Biochemist: A phenylalanine sits exposed on a helix of our target, a tetratricopeptide repeat-containing protein from Saccharopolyspora antimicrobica, and a 63-residue minibinder is modelled against it.

Target: MQLEEVLASQLQTLGPRDPDTLATRHSLIFLRGLTGDADVAITELEELLTERIAVLGPASPVTLTTRHSLAFFRGQTGDVTGAVSELETVLAAQREIRGDRHPDTLATQQDLEYWRDLN

Starting binder: MFLLFFSLSEEEKEEIVKKSLNPEELKALREIFKKRGASPMFLKIFDEIIDEFSKNFKKFKKR

In silico complex, binder last:
């Protein structure tokens, strides 16, 4: 089964803004970016981020995951400053929501330190 | 680490996309990424993709 077929069905049955439709878009964008379309993935993730903020809010876990994906591809294309900026935004939200010691907060901090050390 | 992924040929990339990535195939990829040194947060993103795909996959298998 193809994620493209899943997305087509969701667009028809759930609509373009349904959280499940947005999740399938995220999976497709991420996997396509890994296989060579990182610049396209960044553009599409920026669009998806806007939609997830509108539907679920800026601090929703899936919104923060979208920012992490965006940071990852920006780093891979050489935009280390952009990657750091996105991770700083995620880290601030995670600290507010879950605290400094939550595993997600610690993992974000480790990724942020990685990209900062490359500069 | 991600240089290995970006070095895939266009034919290999098409095979990955065409082979209907199901949850078990994504889990296998996840373990390959872990062994290649992918960051903890990349693995967490990938785990969330696997979880969401698993939910959607089950819904479509029941149709």
């Amino acid at each position: 089964m193809q994620l493209e077929e899943v997305l087509a069905s969701q667009l028809q049955t759930l609509g373009p803004r349904d959280p499940d439709t947005l999740a399938t878009r995220h999976s497709l964008i991420f996997l396509r970016g890994l296989t060579g379309d990182a610049d396209v993935a960044i553009t599409e993730l920026e669009e998806l981020l806007t939609e997830r903020i509108a539907v679920l809010g800026p601090a929703s876990p899936v919104t923060l995951t979208t920012r992490h994906s965006l940071a990852f591809f920006r780093g891979q294309t050489g935009d280390v400053t952009g990657a750091v900026s996105e991770l700083e935004t995620v880290l601030a939200a995670q600290r507010e929501i879950r605290g400094d010691r939550h595993p997600d907060t610690l993992a974000t901090q480790q990724d942020l330190e990685y990209w900062r050390d490359l500069n | 680490m991600f240089l290995l992924f970006f070095s895939l040929s266009e034919e290999e990339k098409e095979e990955i996309v065409k082979k209907s990535l199901n949850p078990e195939e994504l889990k296998a990829l996840r373990e390959i990424f872990k062994k290649r040194g992918a960051s903890p947060m990349f693995l967490k993103i990938f785990d969330e993709i696997i979880d969401e795909f698993s939910k959607n996959f089950k819904k479509f298998k029941k149709r």

Structural biologist: Every structure and binding outcome here is predicted rather than measured. Mutated residues are the binder's, and the partners they touch are the target's. Each step is compared with the parent sequence, which only an improvement replaces.

Biochemist: Leu26 touches Leu31, Phe42 meets Phe30, Leu34 and Phe72, and Glu48 hydrogen-bonds to Thr65. Is the variant with L26D, F42L and E48L expected to keep, gain or lose binding?

Structural biologist: It is expected to lose binding. The binder shifts, Asp26 has no partner, Leu42 misses Phe30, and Leu48 only grazes Thr65. Reduced hydrophobic cover may contribute.

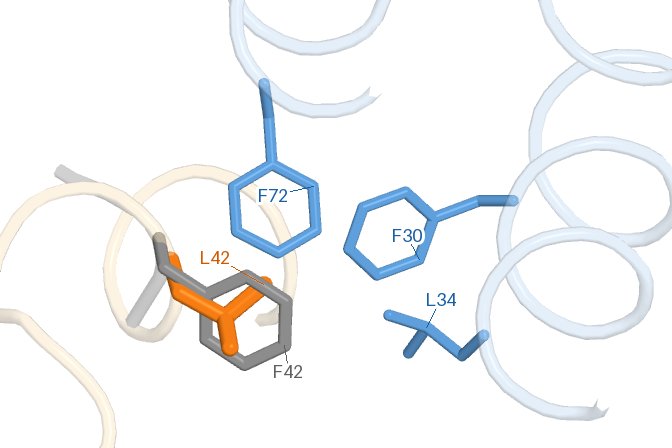
F42L near target Phe30, Leu34 and Phe72, with the old side chain gray, the new orange and the target blue. Each close-up shows one of several predicted models, with close polar atoms joined by dashes; the discussion ignores those that don't recur across predictions.

Biochemist: Lys19 brushes Gln2, Phe33 touches Leu34, and Ile49 meets His26, Ser27 and Phe30. Is the variant with K19Y, F33L and I49P predicted to bind better?

Structural biologist: No, predicted far worse, with no reliable placement. Proline probably disrupts the binder's third helix, though it is not tested alone.

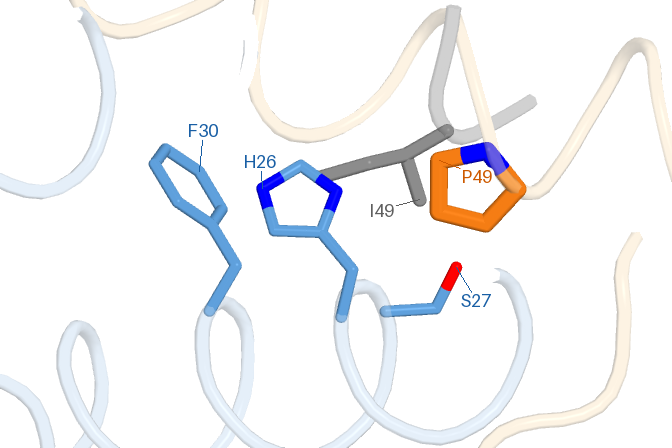
I49P, overlaid on the earlier pose, near target His26, Ser27 and Phe30.

Biochemist: Phe6 rests on Leu34, and Phe57 on Met1. Do F6W and F57Y compromise predicted binding?

Structural biologist: No, predicted binding matches the parent's. Trp6 skims Gln76 and Tyr57 is free, so the old contacts seem dispensable.

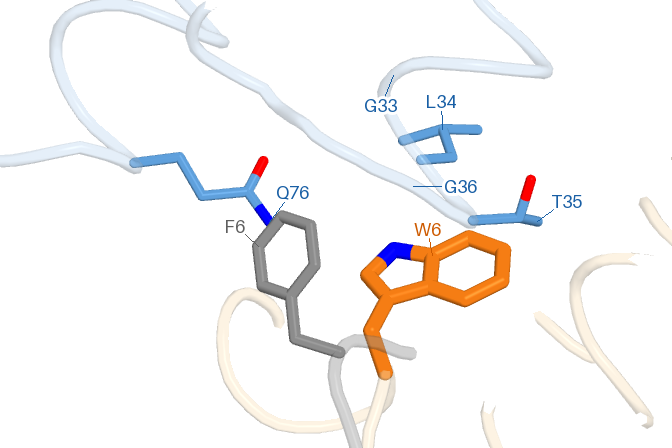
F6W near target Leu34 and Gln76.

Biochemist: Ile45 touches Phe30 and His68, Glu52 touches Ala23, and Phe60 meets Met1, Val6 and Ser9. Judge I45Y, E52F and F60M: does modelled binding drop?

Structural biologist: Yes, sharply in the prediction, leaving no credible complex. Tyrosine may be too bulky beside target Phe30.

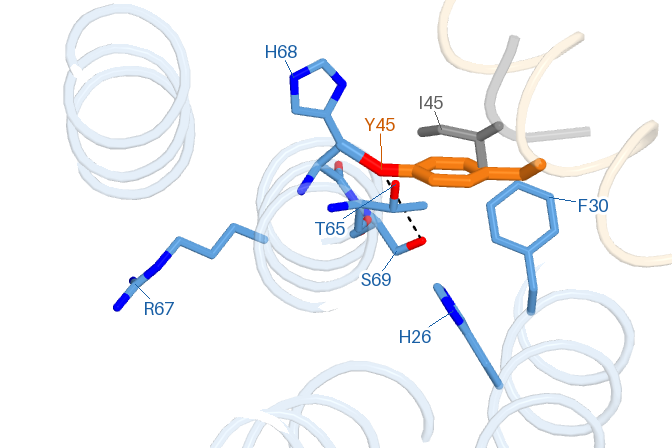
I45Y near target His26, Phe30 and His68.

Biochemist: Phe46 covers Phe30 and Leu31, Phe60 lies as before, and Arg63 is free. Would F46M, F60K and R63Q be expected to raise or lower binding?

Structural biologist: Neither, in the prediction. Met46 grazes Phe30 and the others find no partner, so neither ring appears essential here.

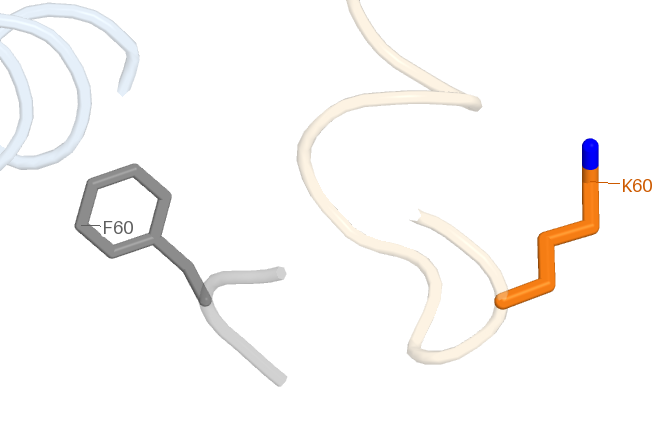
F60K, with the old binder overlaid on the new pose and no target residue close enough to draw.

Biochemist: Val17 brushes Glu4, Met41 touches His68 and Asp111, and Glu52 touches Ala23. What is expected of V17A, M41F and E52L?

Structural biologist: A predicted gain in binding, making this the parent sequence. The binder shifts: Phe41 lies against Thr65, His68 and Ser69, Leu52 reaches Leu3 and Thr24, and Ala17 is free. Added nonpolar burial plausibly outweighs a lost hydrogen bond from binder Glu48 to Thr65.

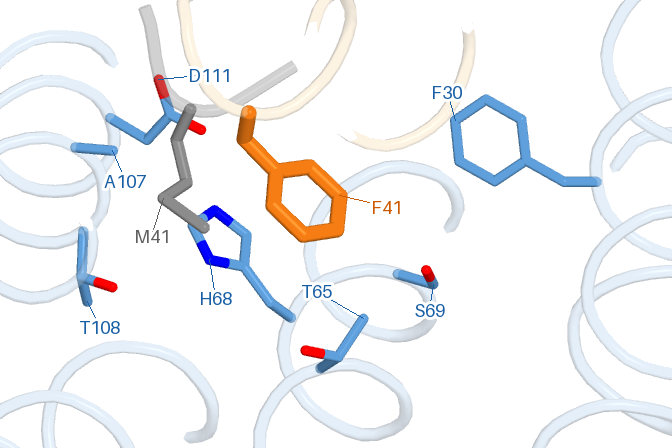
M41F near target Thr65, His68 and Ser69.

Biochemist: Leu8 touches Leu34, Phe41 holds that new site, and Phe42 spans Phe30, Leu34 and Phe72. Are L8F, F41E and F42Y predicted to make a better binder?

Structural biologist: No, predicted far worse, without a dependable pose. Burying a carboxylate and a hydroxyl is probably costly.

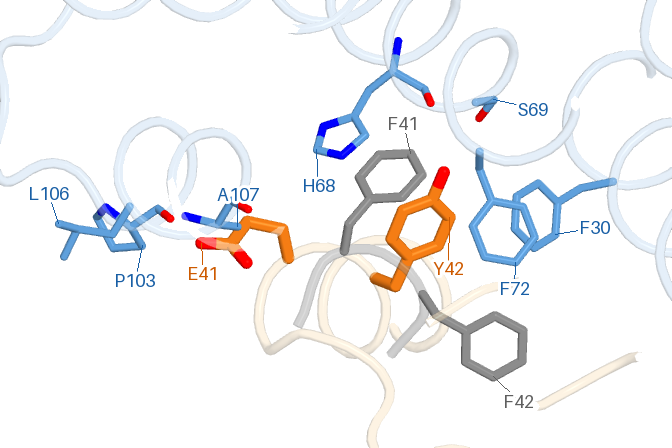
F41E and F42Y, overlaid on the earlier pose, near target Phe30, His68 and Phe72.

Biochemist: Phe2 is now free, Phe5 touches Tyr114, and Pro40 touches Gln110. Do F2R, F5M and P40K compromise computed binding?

Structural biologist: No, the prediction is level. Met5 meets Gln76, Tyr114 and Trp115, while Arg2 and Lys40 make only glancing contacts. This edge seems permissive.

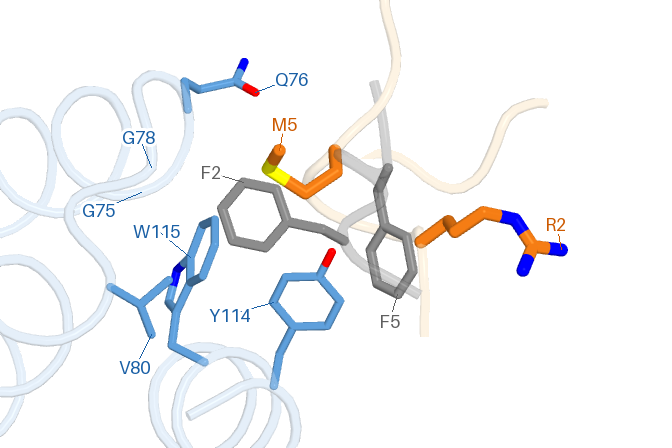
F5M and F2R near target Gln76, Tyr114 and Trp115.

Biochemist: In that same loop, Phe6 skims Gln76. Does modelled binding drop with F2L, F5Y and F6Y?

Structural biologist: No, predicted binding holds steady. Leu2 brushes Gln76, Tyr5 hydrogen-bonds to Asp111, and Tyr6 reaches Phe72. These new contacts bring no evident benefit.

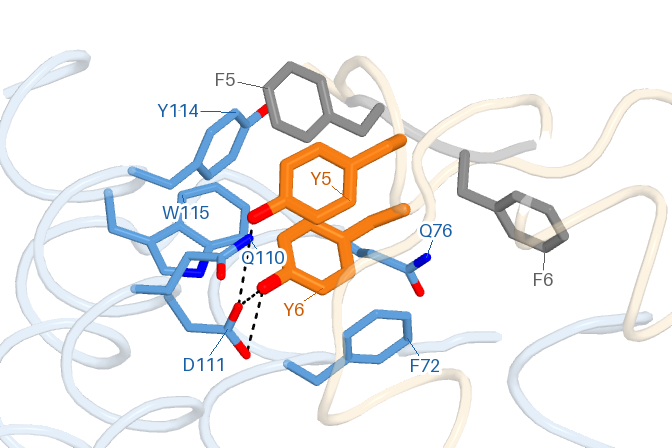
F6Y and F5Y near target Phe72, Asp111 and Tyr114.

Biochemist: Leu4 touches Trp115, Phe42 has its three partners, and Leu52 meets Leu3 and Thr24. Would L4F, F42M and L52V be predicted to raise or lower binding?

Structural biologist: They are expected to leave it unchanged. Phe4 meets Phe72 and Tyr114, and Val52 retains only Thr24. Met42 keeps all three partners, suggesting a flexible hydrophobic chain can replace the ring.

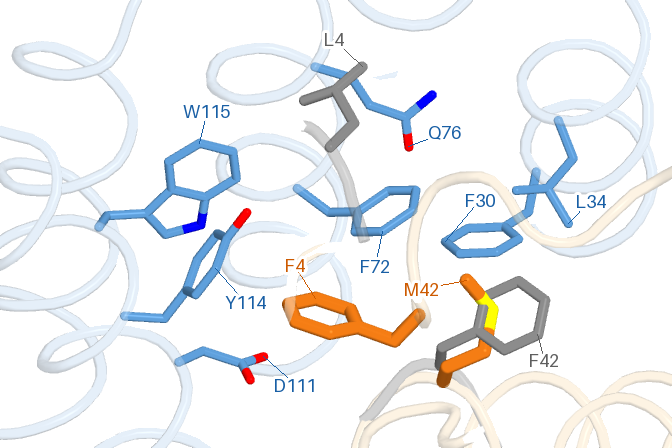
F42M and L4F near target Phe30, Leu34, Phe72 and Tyr114.

Biochemist: Ile16 touches Leu31, and Lys19 now has no partner. Is the variant with I16L and K19G expected to keep, gain or lose binding?

Structural biologist: It is expected to gain binding, and both mutations enter the parent sequence. Leu16 reaches Thr35 as well as Leu31, and Gly19 grazes Met1. Leucine may fit better, or glycine may relax the loop.

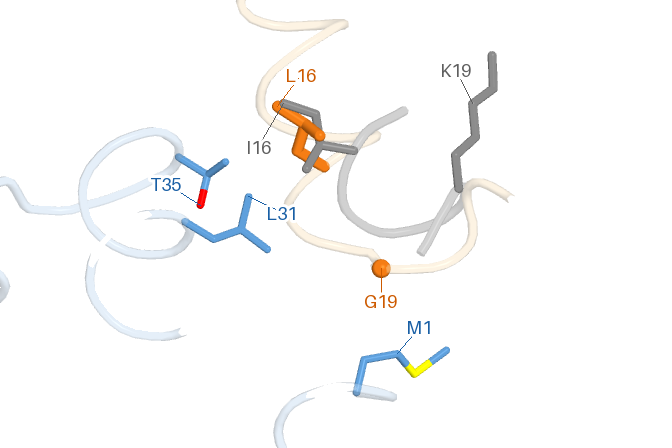
I16L and K19G near target Met1, Leu31 and Thr35.

Biochemist: Lys44 hydrogen-bonds to Thr65 and forms a salt bridge with Asp104, while Phe42 and Leu52 sit as before. Is the variant with F42L, K44Q and L52F predicted to bind better?

Structural biologist: No, predicted worse. Leu42 misses Phe72, neutral Gln44 forfeits the salt bridge, and Phe52 leaves Leu3 and Thr24, merely brushing Asp20. Any of these could explain it.

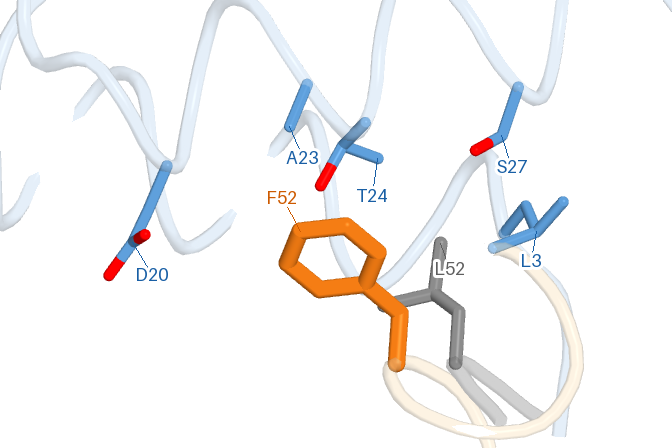
L52F near target Leu3, Asp20 and Thr24.

Biochemist: Leu4 touches Tyr114 and Trp115 and bonds through its backbone to Gln76, Ile45 meets His26 and Phe30, and Phe53 touches Leu3. Do L4K, I45M and F53Y compromise predicted binding?

Structural biologist: No, they are a predicted improvement and join the parent sequence. Lys4 lies along Tyr114 and Leu118, with a backbone hydrogen bond to Tyr114. Met45 keeps both partners, Tyr53 adds Gln2, and binder Phe60 gains Gln2 and Val6. Both ends of the interface may fit more snugly.

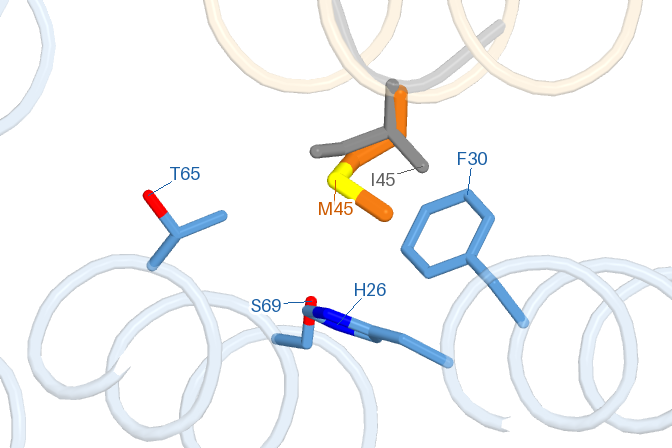
I45M near target His26 and Phe30.

Biochemist: Lys4 holds Tyr114 and Leu118, Lys13 touches Thr35, and Lys44 pairs with Thr65 and Asp104. Judge K4N, K13E and K44L: does computed binding drop?

Structural biologist: Yes, the predicted binding drops. Asn4 and Glu13 keep only faint contacts, and Leu44 has none. Lysine's reach and charge probably suit this acidic target.

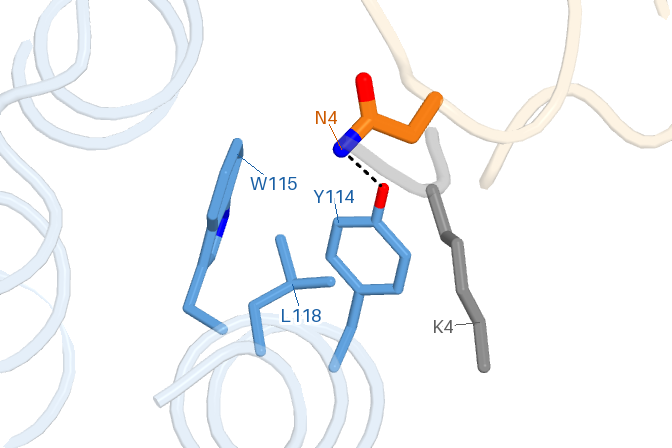
K4N near target Tyr114, Trp115 and Leu118.

Biochemist: Phe2 is free, Phe41 meets Phe30, Thr65, His68 and Ser69, and Lys44 has its polar partners. Would F2T, F41L and K44S be expected to raise or lower binding?

Structural biologist: They are predicted to lower it greatly. Leu41 retains only His68, while Thr2 and Ser44 are free. Two neighbouring anchors apparently weaken together.

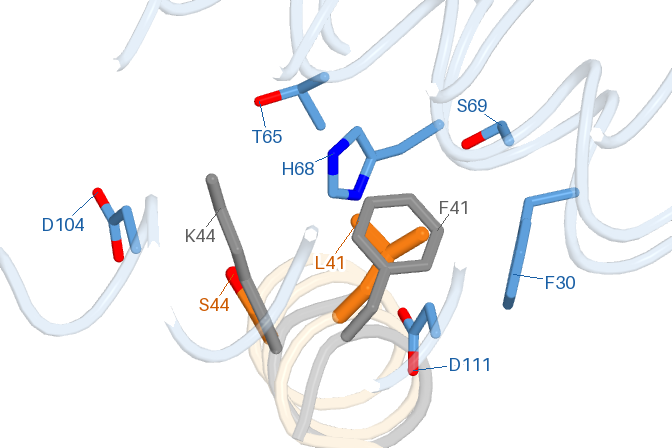
F41L and K44S near target Phe30, Thr65, His68 and Asp104.

Biochemist: Phe5 touches Tyr114 and bonds to it through the backbone, Leu16 touches Thr35, and Asn56 touches Val6. What is expected of F5Y, L16A and N56D?

Structural biologist: A large predicted loss of binding. Tyr5 disengages, Ala16 only grazes Leu31, and Asp56 stays on Val6. An earlier parent tolerates F5Y, so I suspect the shortened side chain at 16 or the added negative charge.

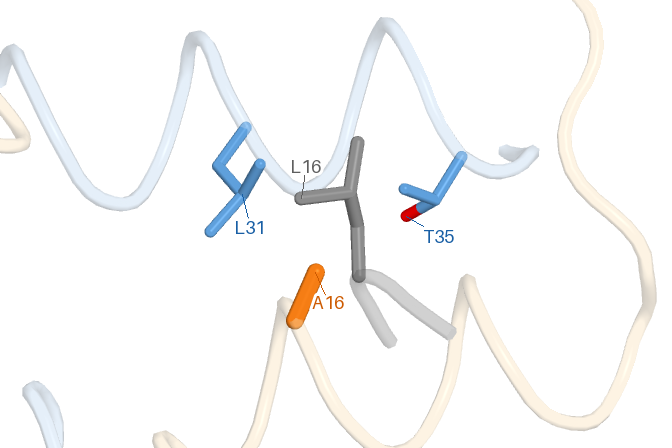
L16A near target Leu31 and Thr35.

Biochemist: Phe5 is on Tyr114, and Lys59 is free. Are F5M and K59L predicted to make a better binder?

Structural biologist: No, predicted comparable. Leu59 is also free, and Met5 touches Tyr114 without the backbone bond, which therefore seems optional.

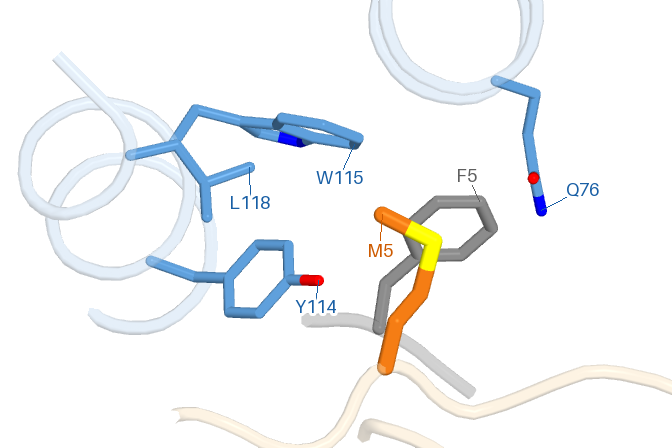
F5M near target Tyr114 and Trp115.

Biochemist: Leu8 brushes Leu34, Phe60 covers Gln2, Glu5 and Val6, and Lys61 skims Gln2. Do L8H, F60Y and K61Y compromise modelled binding?

Structural biologist: Yes, in the prediction. His8 is free, Tyr61 still skims Gln2, and Tyr60 keeps only Val6. Lost cover may matter, although the starting design tolerates lysine at 60.

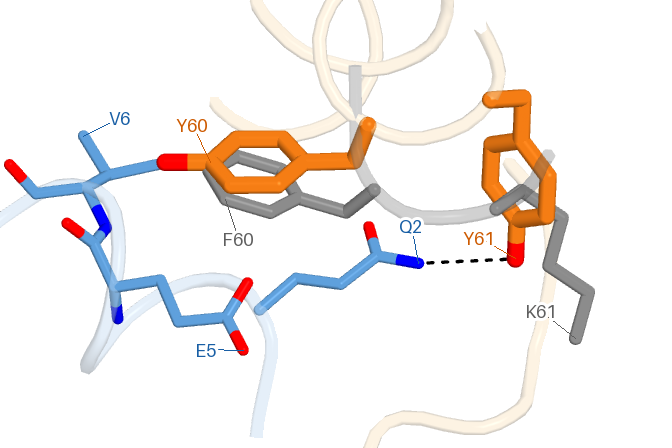
F60Y and K61Y near target Gln2, Glu5 and Val6.

Biochemist: Which design is best overall?

Structural biologist: The one carrying L4K, I16L, V17A, K19G, M41F, I45M, E52L and F53Y. Its modelled interface is confident, and it is predicted to bind far better than the start.

Final binder: MFLKFFSLSEEEKEELAKGSLNPEELKALREIFKKRGASPFFLKMFDEIIDLYSKNFKKFKKR

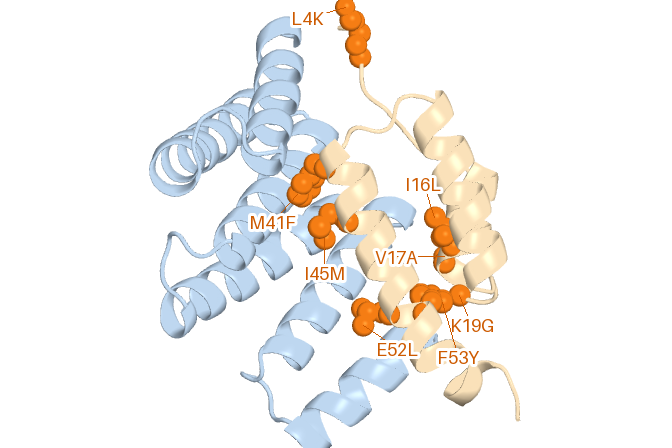
The final complex, target pale blue and binder pale orange, with side chains that differ from the start as orange spheres.

Biochemist: What does this target want from a binder?

Structural biologist: The predictions favor a hydrophobic face on the binder's third helix around target Phe30: phenylalanine at 41, phenylalanine or methionine at 42, methionine or isoleucine at 45, and isoleucine at 49. Further along, Leu52, Tyr53 and Phe60 cover the target's first residues. They also favor Lys44 opposite Asp104, Leu16 against Thr35, and Lys4 along Tyr114, while binder positions 2, 5 and 6 are more forgiving.

The mutations come in groups, so individual blame is inferred. Still, the predictions argue against proline within that helix, charge or a smaller side chain at 41, leucine at 42, tyrosine at 42 or 45, phenylalanine at 52, alanine at 16, and giving up the lysine at 44.